Interviewer: The target is a universal stress protein from Spirochaetota, possibly just one domain of it, with this sequence: MKRFMKKILIPIDGSESSKKGLEMGLSIAESAGASVTVLEVIEEFGPLPGYYEAPPANVNRVKWVSEQRFEKVHDPLDKTKVKWDRRVEEGYAAETIVRIAEEGKYDLIVIGSRGMNFLGRFLLGSVSDRVVHHAPCSVLVVR

The starting design is a 79-residue minibinder: MDDYDDLTIEELSEKILAIYRSGKVTEAQQREMIELLTIVLEKRAENGLKPLALDISSGPGPYTEEEIDRFEAWLRSGR

Predicted starting complex, target first:
Amino acid sequence: MKRFMKKILIPIDGSESSKKGLEMGLSIAESAGASVTVLEVIEEFGPLPGYYEAPPANVNRVKWVSEQRFEKVHDPLDKTKVKWDRRVEEGYAAETIVRIAEEGKYDLIVIGSRGMNFLGRFLLGSVSDRVVHHAPCSVLVVR
Amino acid sequence: MDDYDDLTIEELSEKILAIYRSGKVTEAQQREMIELLTIVLEKRAENGLKPLALDISSGPGPYTEEEIDRFEAWLRSGR
């Protein structure tokens, strides 16, 4: 039977929630015979403490931040037989995810929800909420 | 399996919900749930149905009634 789902977009940000999203998305891709794009969106400035870490001299800040985030979540990609590529973008996360999904004609977005660690509670992230409301394709939010 | 391709979206959704309601889910049941969900998503896309937004737990359960109700509502809201 010919499968309709060919391209899956999986945004990550280095969080445990995004790693769970990556794991689920890879499982779906394997079942569907689809390819995966692992997407990071780096926002221009973050007041978050983790982004104050200085990169080595003469290293592009966006590339540095991306490598730090990717390091935290890459293990499922090391083990998969799913065809995947990696993409890094600058911009507002939700808008960029939606734009890329539309332009690339992705069939599914698999995105992690925010974890409990921020306030000790289970919170829906503002990025995942906006992606759900604006996406041009189905969205799977993974806890 | 090829038998799942003959099922309607509603029948597939009921199978997924049955796994959710079974209590603690085995690794094999998780793989079955992913396969069923994948086919639901493919059939929805093939038929031009409204994009579906699902909130799903990645763990083996057991799942709370709230989680199950939310999942069922999402499946039905996609129509």

How does it sit?

Designer: Its strand pairs with the target's last strand, with backbone hydrogen bonds running from binder L52 to S58 against target S138 to R143. Alongside, the binder's second helix lays I34, L37, T38 and L41 on a largely nonpolar surface, then reaches the target's N-terminal tail. All structures and binding changes here are computed predictions, not experimental observations.

Interviewer: The first mutant is E42L/A53I. On that helix, E42 forms a salt bridge with target R3 and touches M5. In the strand, A53 rests on target V132.

Designer: The predicted effect is negative. L42 lies against target F4 and M5 without the salt bridge, while I53 still meets V132. Either substitution could be responsible.

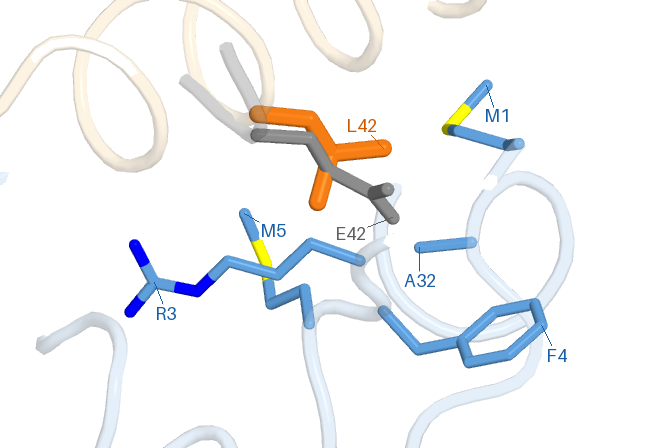
E42L near target M1, R3, F4 and M5, with the old side chain gray, the new one orange and target residues blue. Dashes in these pictures mark polar contacts in a single prediction; the text follows the consensus of the predictions, so the two can differ.

Interviewer: What about S57E? This strand serine only grazes target M24 and R143.

Designer: Computed binding is essentially unchanged. The glutamate hardly reaches target R143 and forms no salt bridge, so its charge probably adds little.

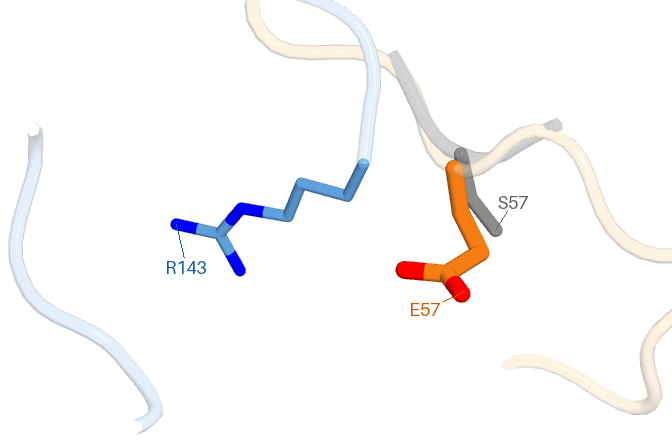
S57E beside target R143.

Interviewer: D5E lengthens an acidic loop residue that touches target M1.

Designer: The predicted effect is neutral. E5 keeps that contact, while binder E42 trades its salt bridge for a hydrogen bond to the backbone of target M5. The starting design remains the reference.

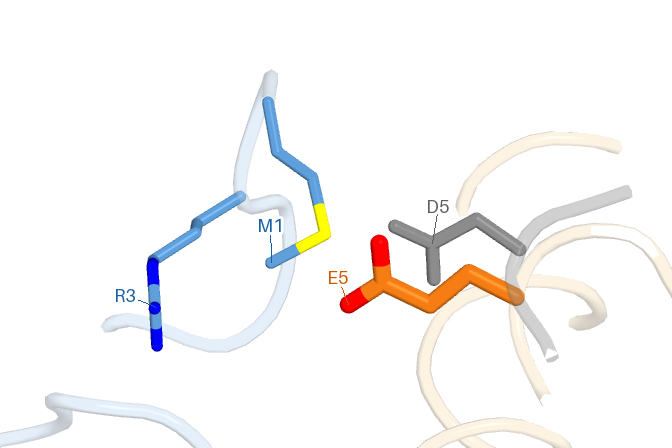
D5E with target M1 and R3.

Interviewer: D55E makes the same swap in the strand, where D55 forms a salt bridge with target R143.

Designer: Computed binding goes up, making this the best design so far. E55 lies on target V141, and binder E67 takes over the bridge to R143. The extra methylene may let the side chain cover nonpolar surface while the arginine still finds a partner.

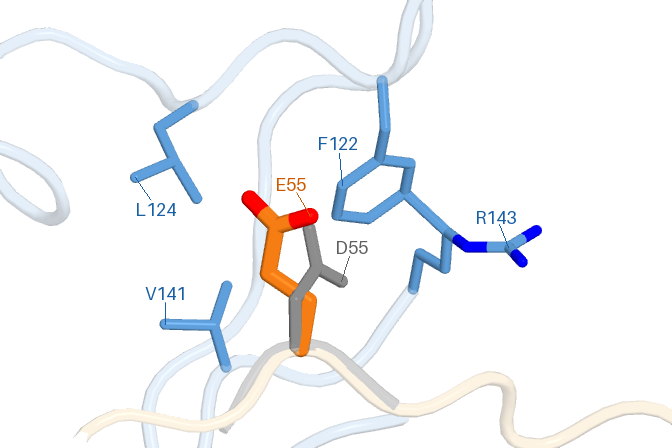
D55E among target F122, L124, V141 and R143.

Interviewer: With E55 in place, take I34H/I56D. I34 sits on target M24, S27 and I28, and I56 on target L140 and V142.

Designer: That brings a large predicted loss, and no reliable placement of the binder emerges. Both substitutions put polar groups on greasy surface, and burying an aspartate is especially costly, though their effects can't be separated.

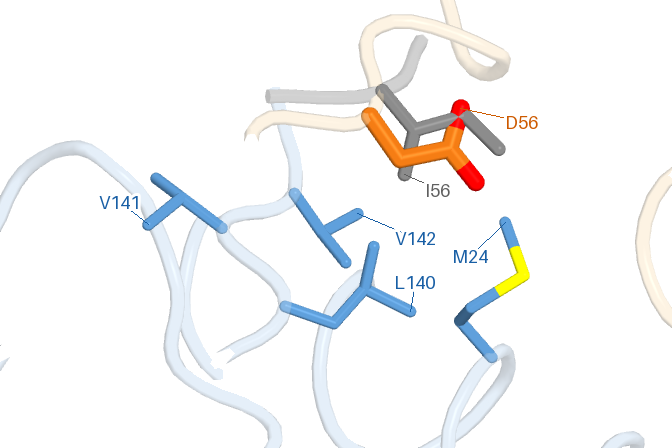
I56D with target M24, L140, V141 and V142.

Interviewer: And L54Y/S58G? L54 pairs with the target strand and touches its L140, while S58 hydrogen-bonds to the backbone of target R143.

Designer: Computed binding drops sharply, and the pose is uncertain. Tyrosine may be too bulky beside target L140, and glycine may loosen the end of the pairing.

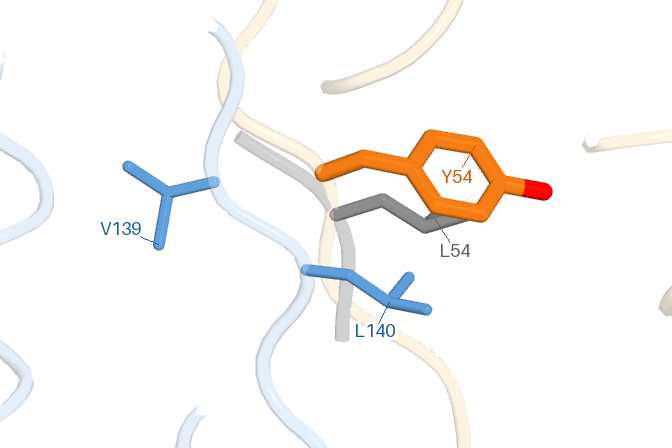
L54Y beside target V139 and L140.

Interviewer: L37A/I39F changes the second helix, where L37 contacts target L140 and I39 contacts target M1.

Designer: It's a predicted loss. F39 reaches target M1 and R3, but A37 has no lasting contact, and binder T38 comes away from target S31 and A32. Shortening the leucine plausibly leaves a gap that packing on the tail can't offset.

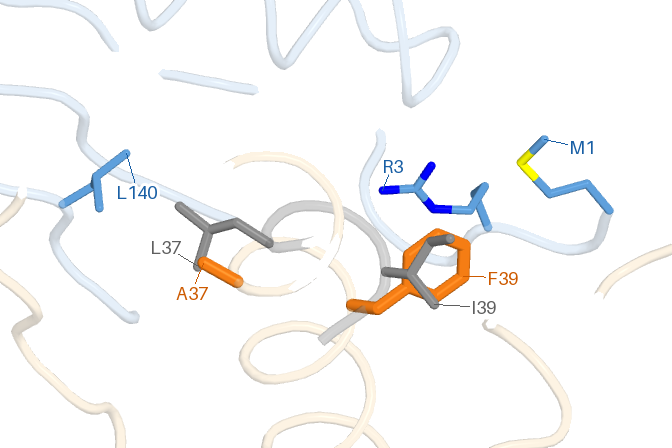
L37A and I39F with target M1, R3 and L140.

Interviewer: Consider D5N/A45S/I56A. D5 touches target M1 and bonds to its backbone, A45 on the second helix touches target F4, and I56 covers target L140 and V142.

Designer: The predicted effect is strongly negative. N5 loses the hydrogen bond and S45 leaves target F4. A56 keeps its backbone pairing and touches target M24, but gives up L140 and V142. Lost nonpolar packing is a likely cause.

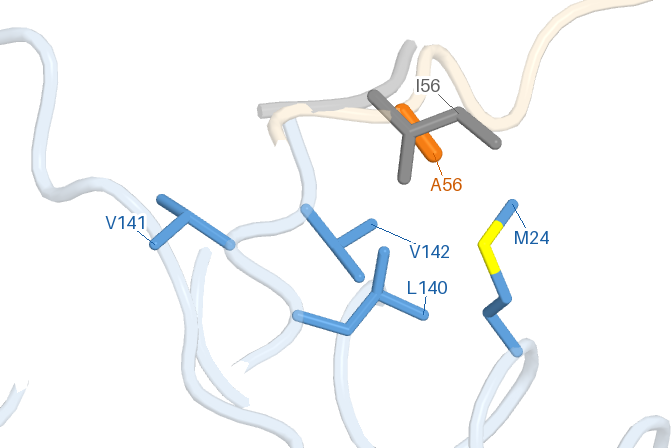
I56A with target M24, L140, V141 and V142.

Interviewer: How does D5T/E55K/E67D fare? D5 engages target M1, E55 lies on target V141, and E67, on the third helix, bridges to target R143.

Designer: Computed binding goes down. T5 disengages, K55 still touches target V141, and D67 keeps the bridge. Lysine may be unwelcome near the target's arginine, but several contacts with the tail vanish too.

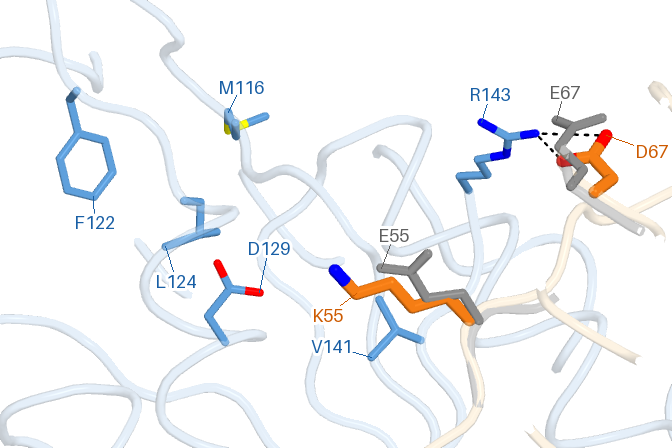
E55K and E67D near target D129, V141 and R143.

Interviewer: S58A removes the hydroxyl just past the binder's strand, where the serine bonds to target R143.

Designer: There's no appreciable predicted change. A58 keeps the backbone-to-backbone bond and touches target K20, so the hydroxyl seems dispensable.

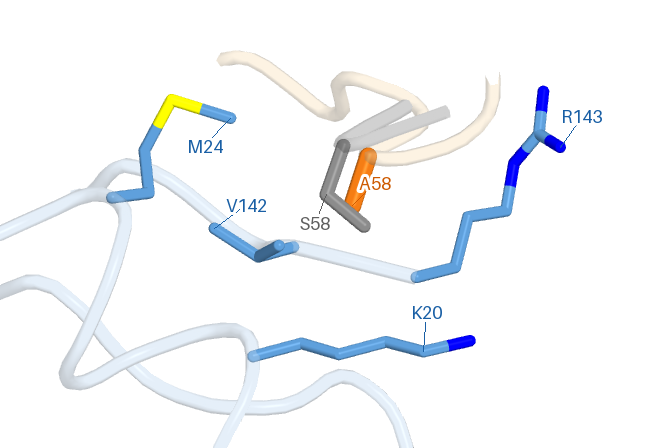
S58A with target K20, M24, V142 and R143.

Interviewer: Then E55P/S58P, replacing the glutamate on target V141 and that same serine at target R143.

Designer: The predicted loss is large, with no dependable pose. Proline lacks a backbone NH and restricts the chain's shape, so it probably disrupts the strand pairing. D55E is still the only substitution kept.

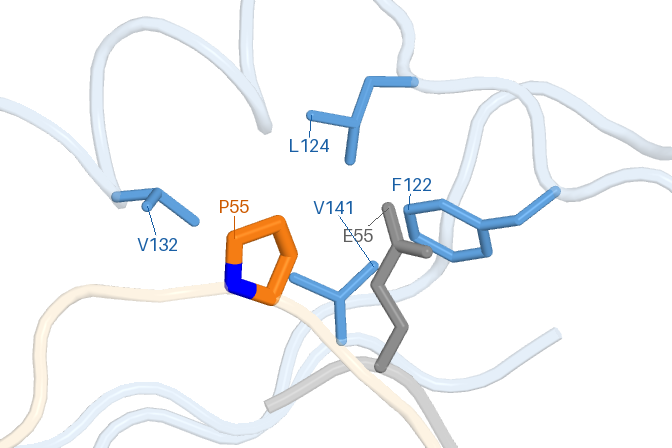
E55P among target F122, L124, V132 and V141.

Interviewer: A45I/L54V/I56M keeps everything nonpolar. A45 touches target F4, L54 touches target L140, and I56 touches target L140 and V142.

Designer: This is a predicted gain, and it becomes the best design so far. I45 spreads across target F4, M5 and D107. V54 retains target L140, M56 shifts to target M24, and both stay paired. Broader coverage at 45 and valine's preference for strands may help, but none can be credited alone.

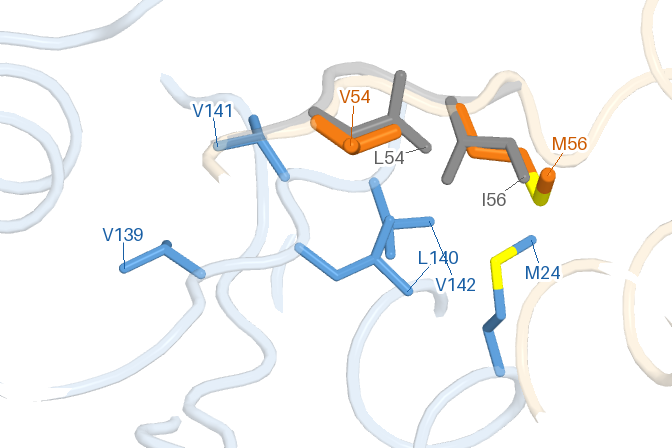
L54V and I56M with target M24 and V139 through V142.

Interviewer: On that background comes S13I/Q30H. S13, in the first helix, has no consistent target contact, and Q30 only skims target M24.

Designer: The predicted effect is positive, so both are carried forward. The contacts don't explain it: I13 stays off the target, H30 still only skims M24, and binder I34 even loses target S27 and I28.

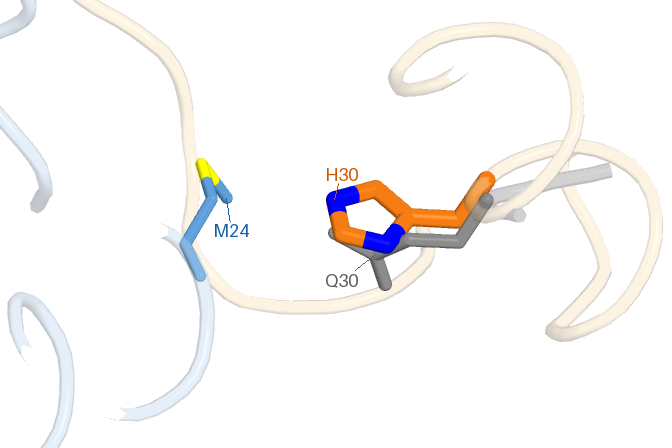
Q30H beside target M24.

Interviewer: What of L41K/A53T/R70L? L41 sits on target M5 and L108, A53 now just brushes target V132 and V139, and R70, in the third helix, makes no stable contact.

Designer: Computed binding falls steeply, and the binder has no trustworthy placement. My main suspect is lysine, which brings a charge into a hydrophobic site, though it isn't tested alone.

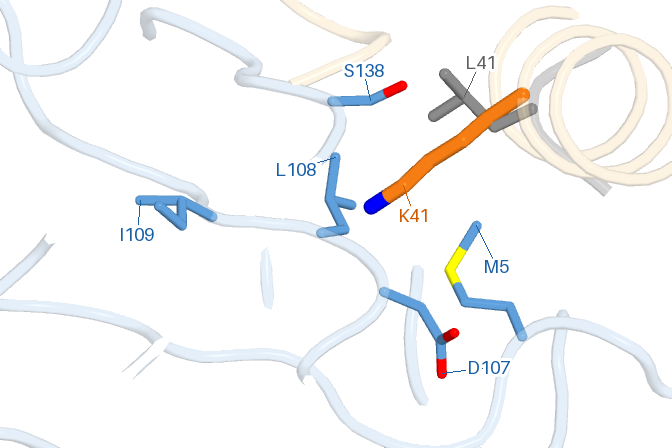
L41K, laid onto the earlier design's pose, with target M5, D107, L108, I109 and S138.

Interviewer: Next is E42Y/M56I. E42 now lies along target R3 to M5, bonding to the backbone of F4 and M5. M56 touches target M24.

Designer: The result is a predicted loss. I56 touches target M24 and regains L140, but Y42 moves to target M1 and K2 and makes no backbone bonds. The ring may fit poorly along the tail, or methionine may suit 56 better.

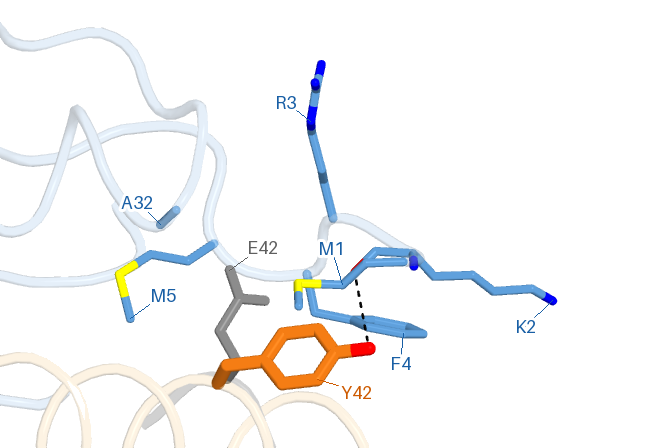
E42Y with target M1 through M5 and A32.

Interviewer: In I45H/E46L/R79M, I45 covers target F4, M5 and D107, and E46 touches target F4. The terminal R79 touches target V132 and bonds to its backbone.

Designer: Computed binding declines. H45 retains only target F4, L46 and M79 disengage, and binder E42 loses its bonds to the tail. Methionine can't donate hydrogen bonds as arginine does, so the loss may be shared between the two sites.

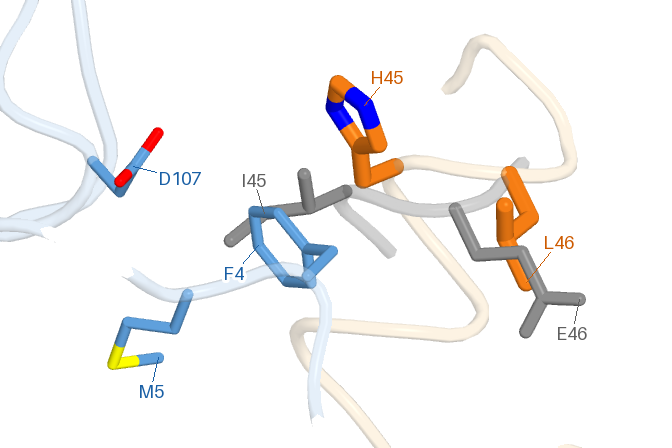
I45H and E46L with target F4, M5 and D107.

Interviewer: And E42N/E67Y? E42 bonds to the backbone of target F4 and M5, and E67 bridges to target R143.

Designer: Here computed binding rises, and this is now the best design so far. N42 bonds to the backbone of target K2, F4 and M5, plausibly because its amide both donates and accepts hydrogen bonds. Y67 has no lasting target contact, and binder E55 now bridges to R143. Either substitution could supply the gain.

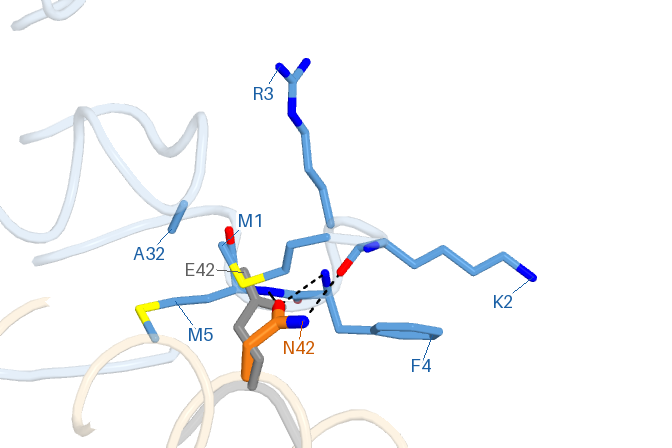
E42N with target M1 through M5 and A32.

Interviewer: N42V/E55Q replaces that asparagine on the target's tail and the glutamate touching target V141 and R143.

Designer: The predicted effect is roughly nil, and N42 and E55 stay. V42 lies on target F4 and M5 without the hydrogen bonds, and Q55 keeps V141 without the salt bridge. So neither polar interaction looks essential. Compact size at 42 and reach at 55 may matter more.

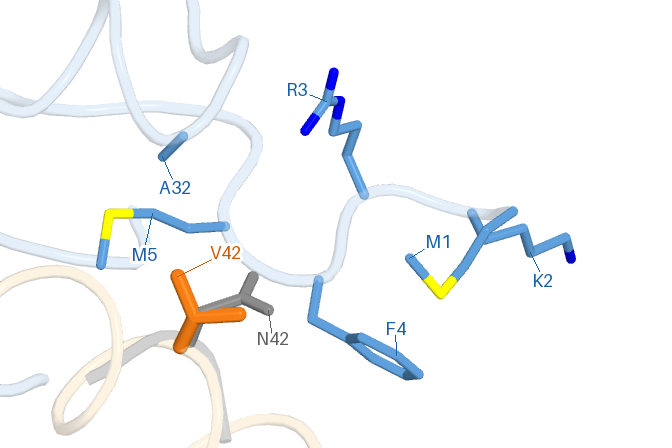
N42V with target M1 through M5 and A32.

Interviewer: Take P51D/M56Y. P51, in the loop before the strand, rests on target C137, and M56 on target M24.

Designer: That gives a heavy predicted loss. Y56 keeps target M24 and its pairing, but D51 leaves target C137 and binder L52 loses its bond to target S138. Removing proline may unsettle the entry to the strand, and tyrosine may crowd its site.

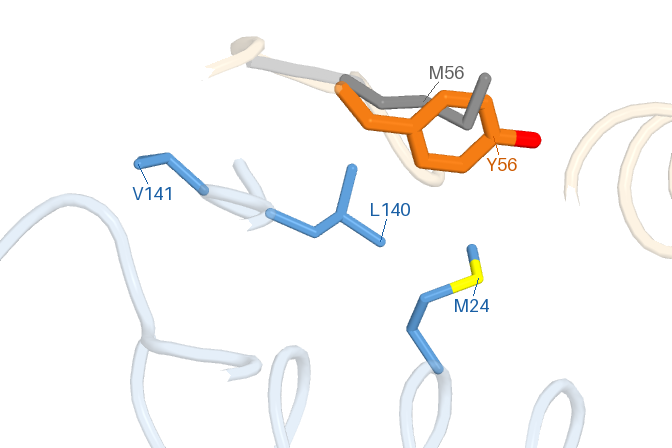
M56Y with target M24, L140 and V141.

Interviewer: Which design comes out best overall?

Designer: The one carrying S13I/Q30H/E42N/A45I/L54V/D55E/I56M/E67Y. It shows a large predicted gain over the start, with a confidently modelled interface. Its sequence is: MDDYDDLTIEELIEKILAIYRSGKVTEAQHREMIELLTIVLNKRIENGLKPLAVEMSSGPGPYTEEYIDRFEAWLRSGR

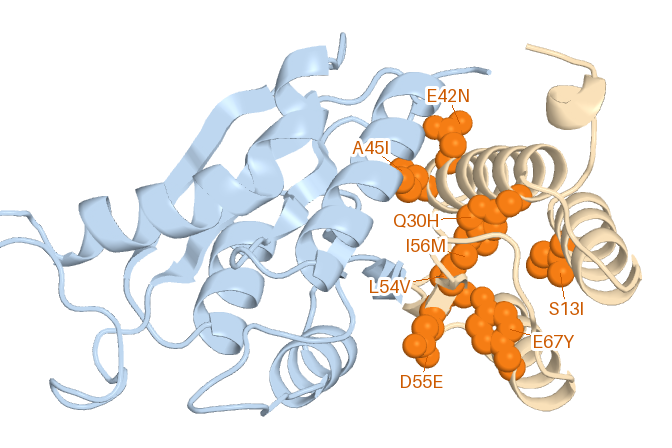
The whole final complex, with the target pale blue, the binder pale orange and side chains that differ from the start as orange spheres.

Interviewer: So what does this target want from a binder?

Designer: The predictions favor an intact strand pairing with target S138 to R143, entered through binder P51. They favor medium-sized nonpolar side chains along it, with V54 on target L140 and M56 on target M24. At binder 55, glutamate or glutamine reaches target V141, and D55E is the only gain traced to a single substitution.

On the helix, they favor hydrophobic I34, L37 and L41 against target M24, L140, M5 and L108, with T38 on target I28, S31 and A32. The target's tail suits isoleucine at binder 45 and a compact asparagine or valine at 42. Binder R79 adds hydrogen bonds to the target backbone around V132 to C137.

The predictions argue against charge at binder 41, 51 or 56, alanine at 37 or 56, tyrosine at 42, 54 or 56, and proline at 55 or 58. Those warnings come from combined substitutions, so each is an inference, but together they favor snug nonpolar packing and undisturbed backbone pairing over any particular salt bridge.